Scientist: The target is a YlbF family regulator from a Clostridiales bacterium: MEIMQAAEQLGRAIKESELYRRFESAKSAYENDQTLMGYLGEYQADKKTLERAGQMEEVDTHLVDTLNERIDELYKLVTENPVYIEYVGAQEAVNRLMEEVNIKITHTITGRMPCSHGCADCASCHHEHE

The starting design is this 68-residue minibinder: MEEEREYSGFFGYFRAMRKIRKLAKEYKEKLKSGRLSEEAKEIYEEIIETAKRGGLSESELLPLLFQV

Backbone model:
């Protein structure tokens, strides 16, 4: 099999996989969720305002306390949102897939497995002779 | 040029995400331990640079920073 033909087949397999389709769908839902994007925008704006308030010679403690309360509330609204949770889960799943692809290719070429995966079997990687 | 190749393309995009997750954990730990501001700043700058190399938007980057 030609190398470029194999690369094309791998690309098609990834594109058609349930893990990648889940990621694309979750990413689209995340990026098009106006409520969630609004919360993220408010969160970032409040963080910037908090930074400026903390740099002033006389710190307005009421403003700082108010900003911290709003930031904490926005963090909860974002991280508890089902669209956000699904996107994070789907992103993690595709990230694991892509690492496994890298491990498979490396092992096939060299006879070794990279131990950057952080699996419980990393100790077994040190005992391979090939 | 070699560094740009490391985070370019489809594989590079996900490699950048993994790198950023590791850096974000480091960043949070420096902040918790009463961090030296220079160390935390260096880590944050590396996160931003890695995101640029991997082609991550702000909306893609922010969840990686939240998960630590």
């Amino acid at each position: 099999m030609e190398i470029m033909q194999a690369a094309e087949q791998l690309g098609r397999a990834i594109k058609e996989s349930e893990l990648y389709r889940r990621f694309e769908s979750a990413k689209s839902a995340y990026e098009n969720d106006q409520t969630l994007m609004g919360y993220l925008g408010e969160y970032q704006a409040d963080k910037k305002t908090l930074e400026r308030a903390g740099q002033m010679e006389e710190v307005d403690t009421h403003l700082v306390d108010t900003l911290n309360e709003r930031i904490d509330e926005l963090y909860k609204l974002v991280t508890e949102n089902p669209v956000y949770i699904e996107y994070v889960g789907a992103q993690e799943a595709v990230n694991r897939l892509m690492e496994e692809v890298n491990i498979k290719i490396t092992h096939t070429i060299t006879g070794r497995m990279p131990c950057s995966h952080g699996c419980a079997d990393c100790a077994s990687c040190h005992h391979e002779h090939e | 040029m070699e560094e740009e190749r490391e985070y370019s393309g489809f594989f590079g995009y996900f490699r950048a995400m993994r790198k950023i997750r590791k850096l974000a954990k480091e960043y949070k730990e420096k902040l918790k331990s009463g961090r030296l501001s220079e160390e935390a700043k260096e880590i944050y700058e590396e996160i931003i640079e890695t995101a640029k190399r991997g082609g991550l938007s702000e909306s893609e980057l922010l969840p990686l920073l939240f998960q630590v």

How does it sit?

Colleague: Its second and fourth helices lie against the target's helices. The binder's Phe10, Phe11 and Phe14 cover a hydrophobic patch around the target's Met98, with Arg18 and Arg21 forming salt bridges nearby. On the fourth helix, Pro63 and Phe66 meet a tyrosine-rich surface. These structures and all the binding effects, however believable, are computed rather than measured.

Scientist: The starting design is our template. The first step mutates Phe14 to His, Glu60 to Val and Leu64 to Phe. What did they touch?

Colleague: On the target, Phe14 contacted Phe23, Val94, Asn95 and Met98, Glu60 paired with Lys27, and Leu64 grazed Gln91. Predicted affinity decreases sharply, and no reliable pose emerges. Losing both a hydrophobic anchor and a salt bridge may be responsible.

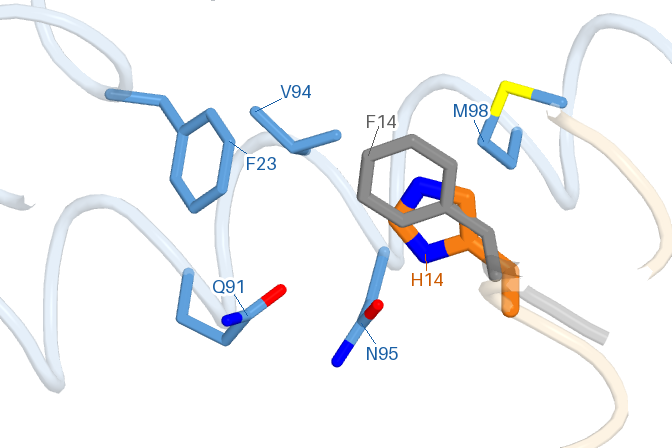
Phe14 to His near the target's Phe23, Val94 and Met98, with the old side chain gray, the new one orange and target residues blue. The close-ups each come from a single predicted structure, whose polar contacts are dashed; some don't hold up in repeat predictions, and the text doesn't count them.

Scientist: What about Phe11 to Val with Gln67 to Met?

Colleague: Phe11 lay against the target's Met98 and Val101, and Gln67 against its Val88. Predicted affinity is lower. Val11 only brushes Met98, Met67 only brushes Tyr84, and the binder's Phe14 loses Met98 too. Valine is probably too short here.

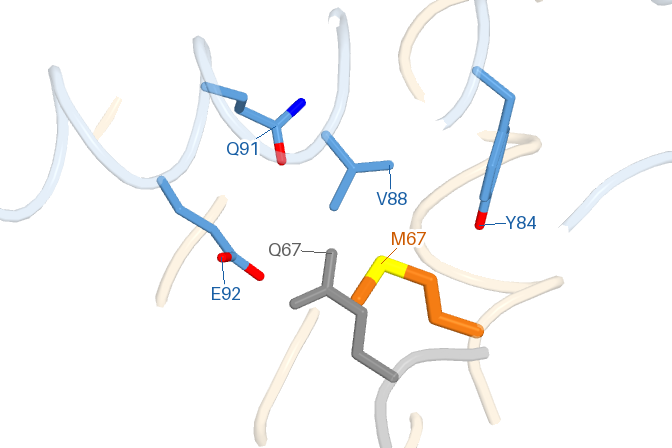
Gln67 to Met near the target's Tyr84, Val88 and Gln91.

Scientist: And Tyr13 to Val with Phe14 to Leu?

Colleague: Tyr13 skimmed the target's Phe23 and Lys27, while Phe14 sat in the hydrophobic patch. This comes out far behind in the prediction, without a dependable pose. Both replacements are hydrophobic, so ring size or shape may matter.

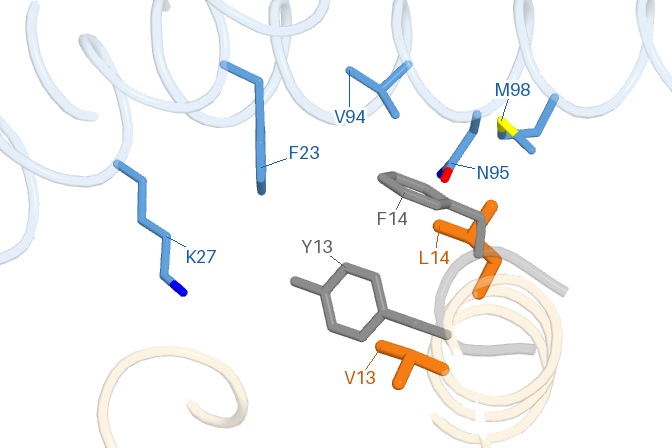
Phe14 to Leu and Tyr13 to Val near the target's Phe23, Lys27 and Met98.

Scientist: Next come Glu60 to Lys, Leu62 to Phe and Phe66 to Asn.

Colleague: Glu60 paired with the target's Lys27, Leu62 touched its Leu40, and Phe66 filled a pocket of Leu40, Tyr43, Tyr75, Val78, Thr79 and Tyr84. Predicted affinity decreases. Phe62 takes over that pocket, Asn66 keeps only Tyr75, and Lys60 pairs with the target's Glu31 but sits near the positive Lys27. Refilling the pocket apparently cannot offset the other changes.

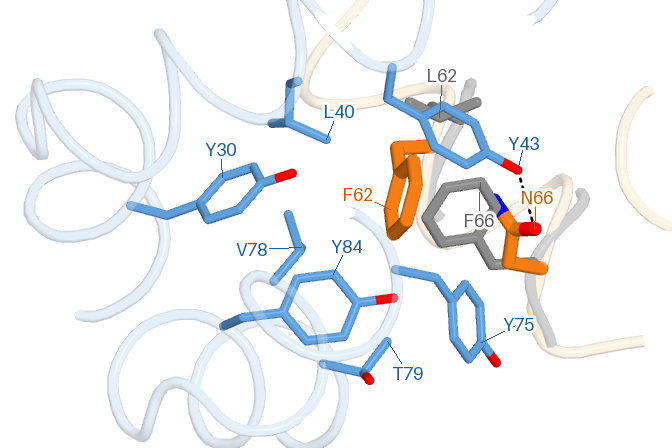
Leu62 to Phe and Phe66 to Asn near the target's Leu40, Tyr43 and Tyr75.

Scientist: How about Phe10 to Met and Ser59 to Val?

Colleague: Phe10 touched the target's Ile14, Tyr20 and Met98, and Ser59 had a backbone hydrogen bond with its Tyr30. The pair comes out behind in the prediction. Met10 retains only Tyr20, while Val59 keeps the bond and reaches Met37. Either thinner packing or the missing serine hydroxyl could contribute.

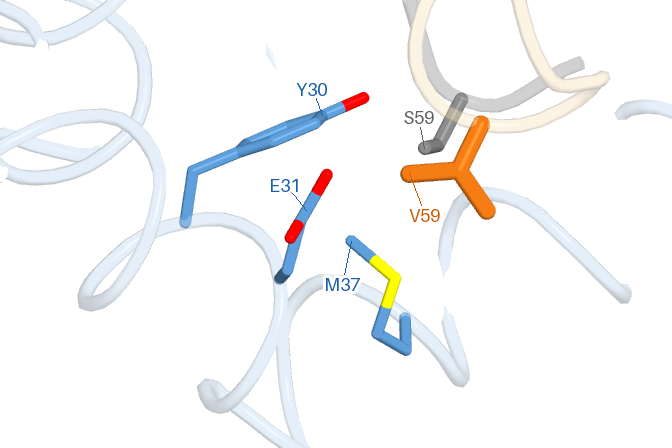
Ser59 to Val near the target's Tyr30, Glu31 and Met37.

Scientist: Suppose we mutate Glu60 to Ala and Phe66 to Tyr.

Colleague: Glu60 held the target's Lys27, and Phe66 occupied the tyrosine-lined pocket. Predicted affinity is much lower. Ala60 cannot form the salt bridge, and Tyr66 touches only the target's Tyr43, Tyr75 and Thr79. Its hydroxyl may suit the pocket's greasy parts poorly.

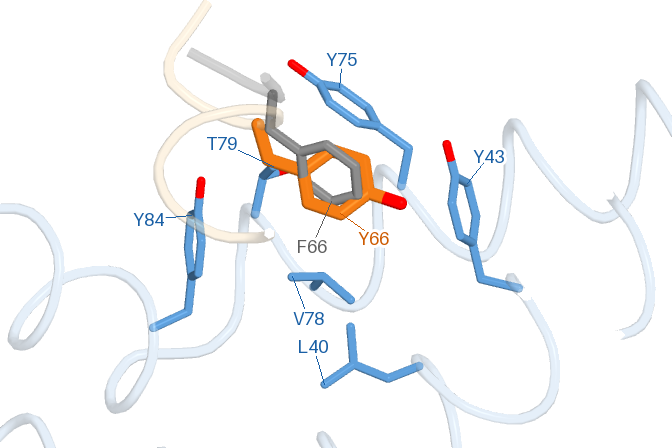
Phe66 to Tyr near the target's Tyr43, Tyr75 and Thr79.

Scientist: What happens with Phe11 to Trp and Tyr13 to Phe?

Colleague: Phe11 covered the target's Met98 and Val101, and Tyr13 lightly touched its Phe23 and Lys27. Predicted affinity decreases. Trp11 keeps its partners and adds Asn102, the binder's Pro63 gains a backbone hydrogen bond with Tyr84, and Phe13 loses steady contact. These contacts don't readily explain the decline.

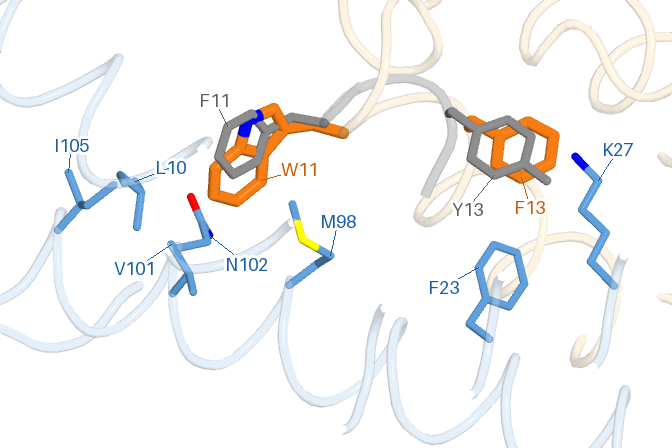
Phe11 to Trp and Tyr13 to Phe near the target's Phe23, Met98 and Val101.

Scientist: Now take Arg18 to Phe, Lys22 to Arg and Phe66 to Ile.

Colleague: Arg18 hydrogen-bonded to the target's Asn95 and paired with its Glu99, Lys22 had no steady partner, and Phe66 filled the pocket. Predicted affinity is about unchanged, so the template stays. Phe18 just grazes Asn95, Arg22 remains free, and Ile66 touches Tyr43 and Tyr75. The binder's Arg21 also loses its salt bridge, so these charge pairs may be dispensable.

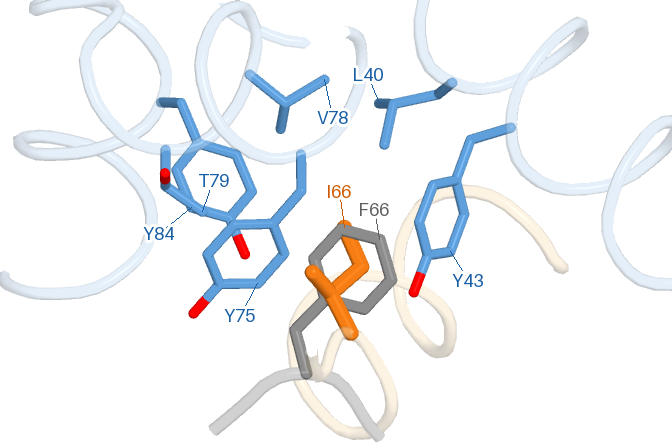
Phe66 to Ile near the target's Leu40, Tyr43 and Tyr75.

Scientist: And Glu60 to Lys with Pro63 to Ser?

Colleague: Glu60 paired with the target's Lys27, and Pro63 rested against its Tyr84 and Tyr87. Predicted affinity decreases steeply, and the placement becomes uncertain. Reversing a charge while putting a small polar residue against aromatic rings plausibly undermines this helix's hold.

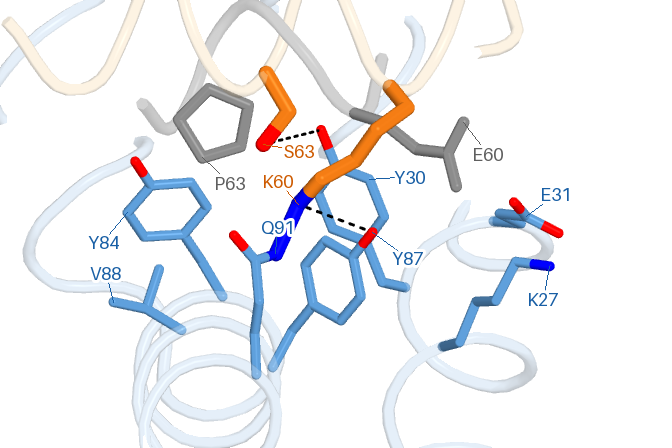
Glu60 to Lys and Pro63 to Ser near the target's Lys27, Tyr84 and Tyr87.

Scientist: What about Arg21 to Lys with Phe66 to Ile?

Colleague: Arg21 hydrogen-bonded to the target's Gln91 and paired with its Glu92, and Phe66 sat in the pocket. Predicted affinity increases, and both mutations enter the template. Lys21 only skims Gln91, Glu92 and Asn95, while Ile66 touches Tyr43 and Tyr75. The sparser contacts don't explain the gain, and neither mutation can be credited alone.

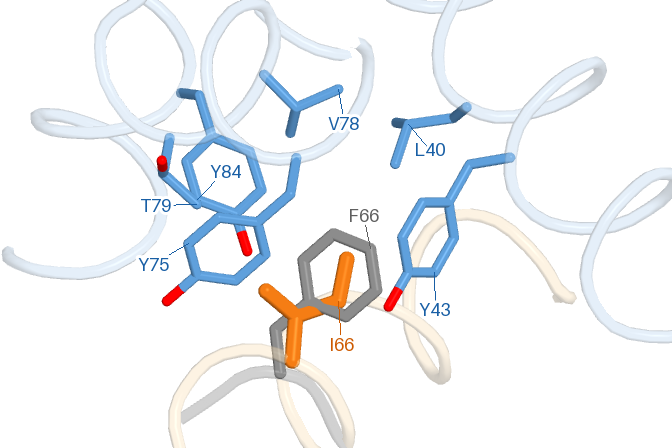
Phe66 to Ile near the target's Tyr43, Tyr75 and Tyr84.

Scientist: From that template, how do Ser59 to Glu and Pro63 to Phe fare?

Colleague: Ser59 bonded to the target's Tyr30, and Pro63 met its Tyr84 and Tyr87. They come out behind in the prediction. Phe63 adds Tyr30, Leu36 and Leu40, but Glu59 touches only Met37. Losing the Tyr30 hydrogen bond may outweigh the added packing, or the ring may be too bulky.

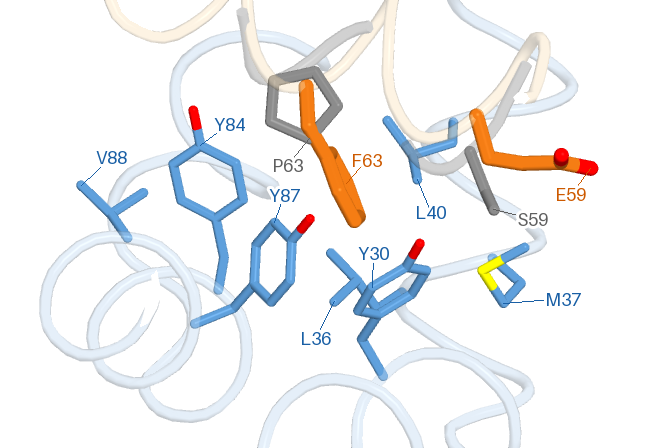
Pro63 to Phe and Ser59 to Glu near the target's Tyr30, Met37 and Tyr84.

Scientist: Then consider Phe10 to Leu, Arg18 to Gln and Pro63 to Ile.

Colleague: On the target, Phe10 touched Ile14, Tyr20 and Met98, Arg18 leaned on Glu99, and Pro63 met Tyr84 and Tyr87. Predicted affinity is higher, and all three join the template. Leu10 keeps Tyr20, Gln18 touches Asn95, and Ile63 adds Tyr30 and Leu40. The binder's Tyr13 settles against Phe23, and its Phe14 reaches Tyr20. Isoleucine may fill the hydrophobic space better than proline, though its effect isn't isolated.

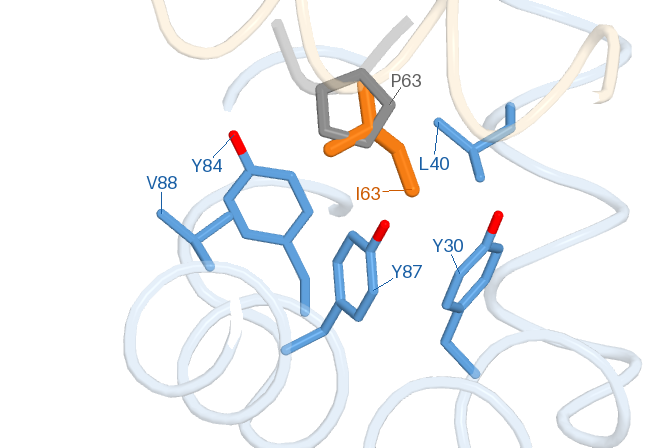
Pro63 to Ile near the target's Tyr30, Leu40, Tyr84 and Tyr87.

Scientist: What of Gln18 to Arg with Lys52 to Glu?

Colleague: Gln18 touched the target's Asn95, and Lys52, on the third helix, had no steady partner. Predicted affinity holds about level, and neither is kept. Arg18 adds a hydrogen bond to Asn95, and Glu52 stays free. Position 18 seems tolerant.

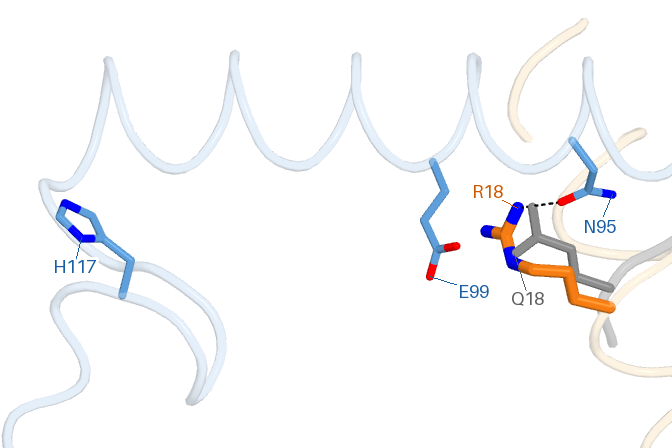
Gln18 to Arg near the target's Asn95 and Glu99.

Scientist: Next are Met17 to Gln, Glu60 to Asp and Ile63 to Leu.

Colleague: On the target, Met17 touched Gln91, Glu60 bonded with Lys27 and Tyr30, and Ile63 lay among Tyr30, Leu40, Tyr84 and Tyr87. Predicted affinity is far lower. Gln17 hydrogen-bonds to Gln91, but the binder's Lys21 loses the bond it had formed there. Asp60 keeps the salt bridge but loses Tyr30, and Leu63 loses Leu40. Length and branching may matter even when chemistry is conserved.

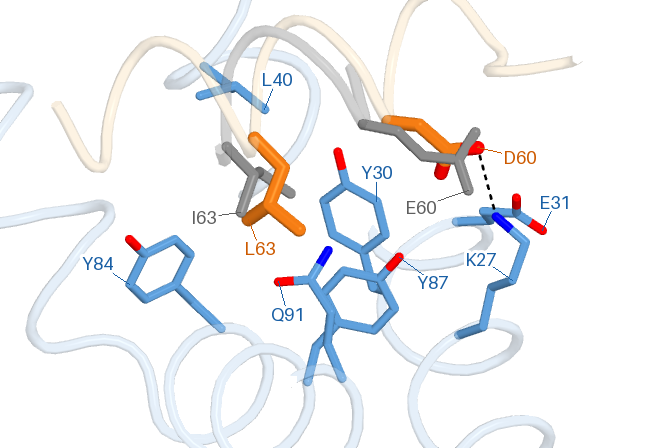
Ile63 to Leu and Glu60 to Asp near the target's Lys27, Tyr30 and Leu40.

Scientist: How about Tyr13 to Glu, Phe14 to Lys and Lys21 to Asn?

Colleague: Tyr13 touched the target's Phe23, Phe14 its Tyr20, Phe23, Val94 and Met98, and Lys21 bonded to its Gln91. Predicted affinity decreases greatly, with no trustworthy pose. Burying charges against a hydrophobic patch is probably costly.

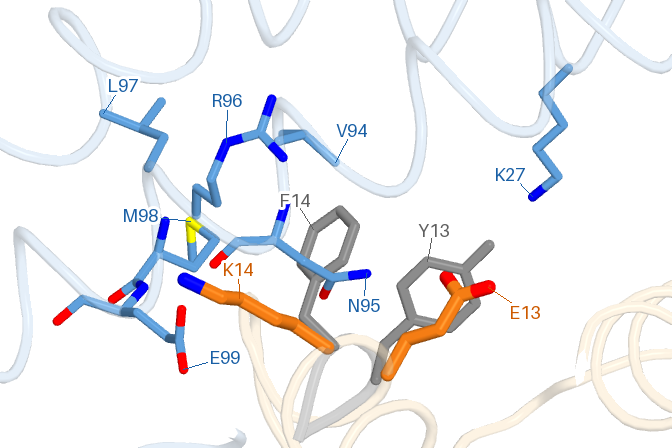
Phe14 to Lys and Tyr13 to Glu, laid onto the template's pose, near the target's Lys27, Val94 and Met98.

Scientist: And Phe14 to Asn, Gln18 to Thr and Lys21 to Asn?

Colleague: Phe14 occupied that patch, Gln18 touched the target's Asn95, and Lys21 bonded to its Gln91. This comes out far behind in the prediction, again with uncertain placement. Neutral polar residues seem unable to replace the lost packing and reach.

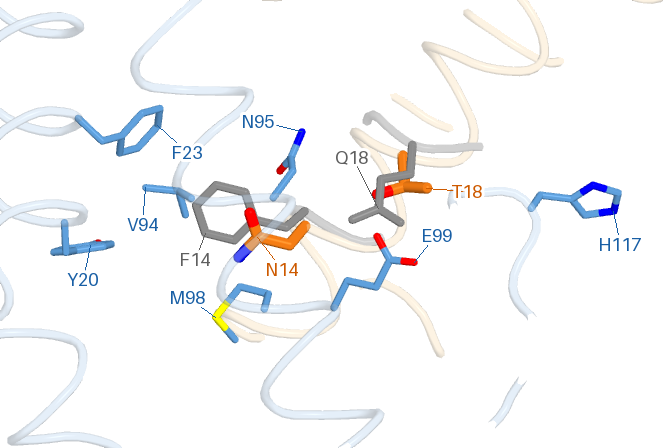
Phe14 to Asn and Gln18 to Thr near the target's Phe23, Asn95 and Met98.

Scientist: What about Phe14 to Asn with Ser59 to Thr and Leu64 to Ile?

Colleague: Phe14 filled the patch, Ser59 bonded to the target's Tyr30 and touched its Met37, and Leu64 grazed its Gln91. Predicted affinity is much lower. Asn14 retains only Met98, Thr59 loses the hydrogen bond, and Ile64 has no steady partner. The binder's Leu10, Tyr13 and Lys21 lose contacts too, suggesting that Phe14 helps seat its whole helix.

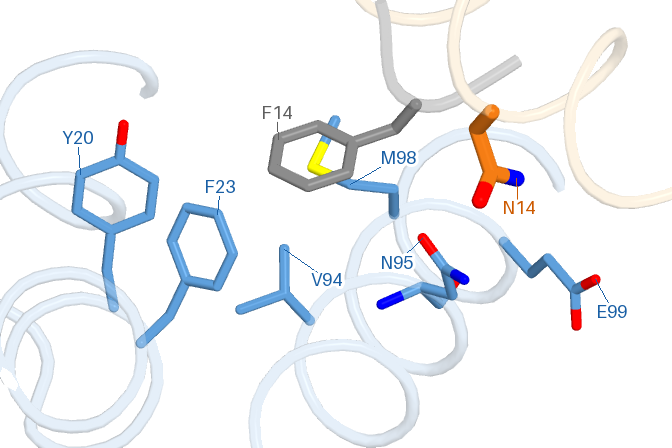
Phe14 to Asn near the target's Tyr20, Phe23, Val94 and Met98.

Scientist: And Glu6 to Leu with Leu62 to Val?

Colleague: Glu6, on the first helix, had no steady partner, and Leu62 touched the target's Leu40, Tyr43 and Gln44. Predicted affinity is essentially the same, so the template stands. Leu6 stays free and Val62 loses only Tyr43, apparently a dispensable contact.

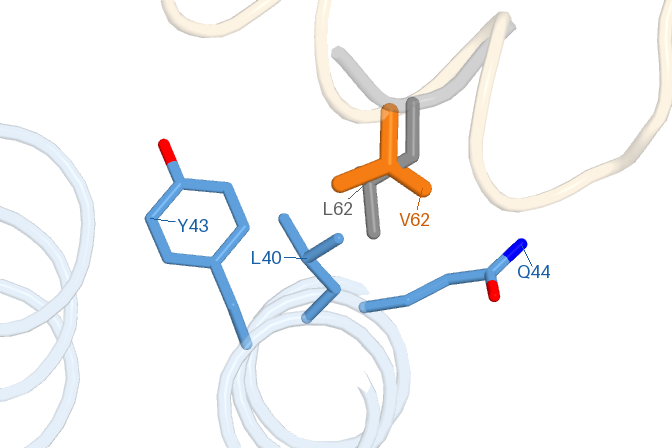
Leu62 to Val near the target's Leu40, Tyr43 and Gln44.

Scientist: Which design is best overall?

Colleague: The template carrying Leu10, Gln18, Lys21, Ile63 and Ile66, which has a confidently modelled interface and much higher predicted affinity than the start: MEEEREYSGLFGYFRAMQKIKKLAKEYKEKLKSGRLSEEAKEIYEEIIETAKRGGLSESELLILLIQV

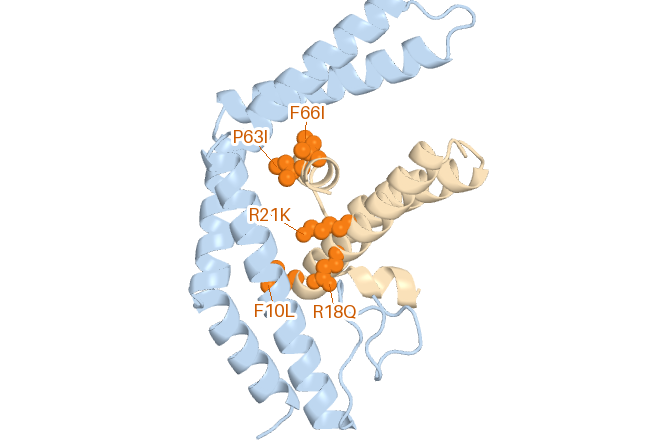
The final complex, with the target pale blue, the binder pale orange and side chains that differ from the start as orange spheres.

Scientist: So what does this target want from a binder?

Colleague: The predictions favor two hydrophobic anchors, though every step combined mutations, so individual roles are inferred. One is the binder's Phe14, flanked by Phe11 and Tyr13, against the target's Tyr20, Phe23, Val94, Met98 and Val101. The other is the binder's Ile63 and Ile66, with an aliphatic residue at 62, against the target's Leu40 and surrounding tyrosines.

Beside these, they favor the binder's Ser59 bonding to the target's Tyr30, Glu60 pairing with its Lys27, and Lys21 reaching its Gln91. Binder position 18 is flexible. Avoid smaller, polar or charged replacements for Phe14, be wary of changing Ser59 or Glu60, and don't assume that a bigger ring or an extra contact raises predicted affinity.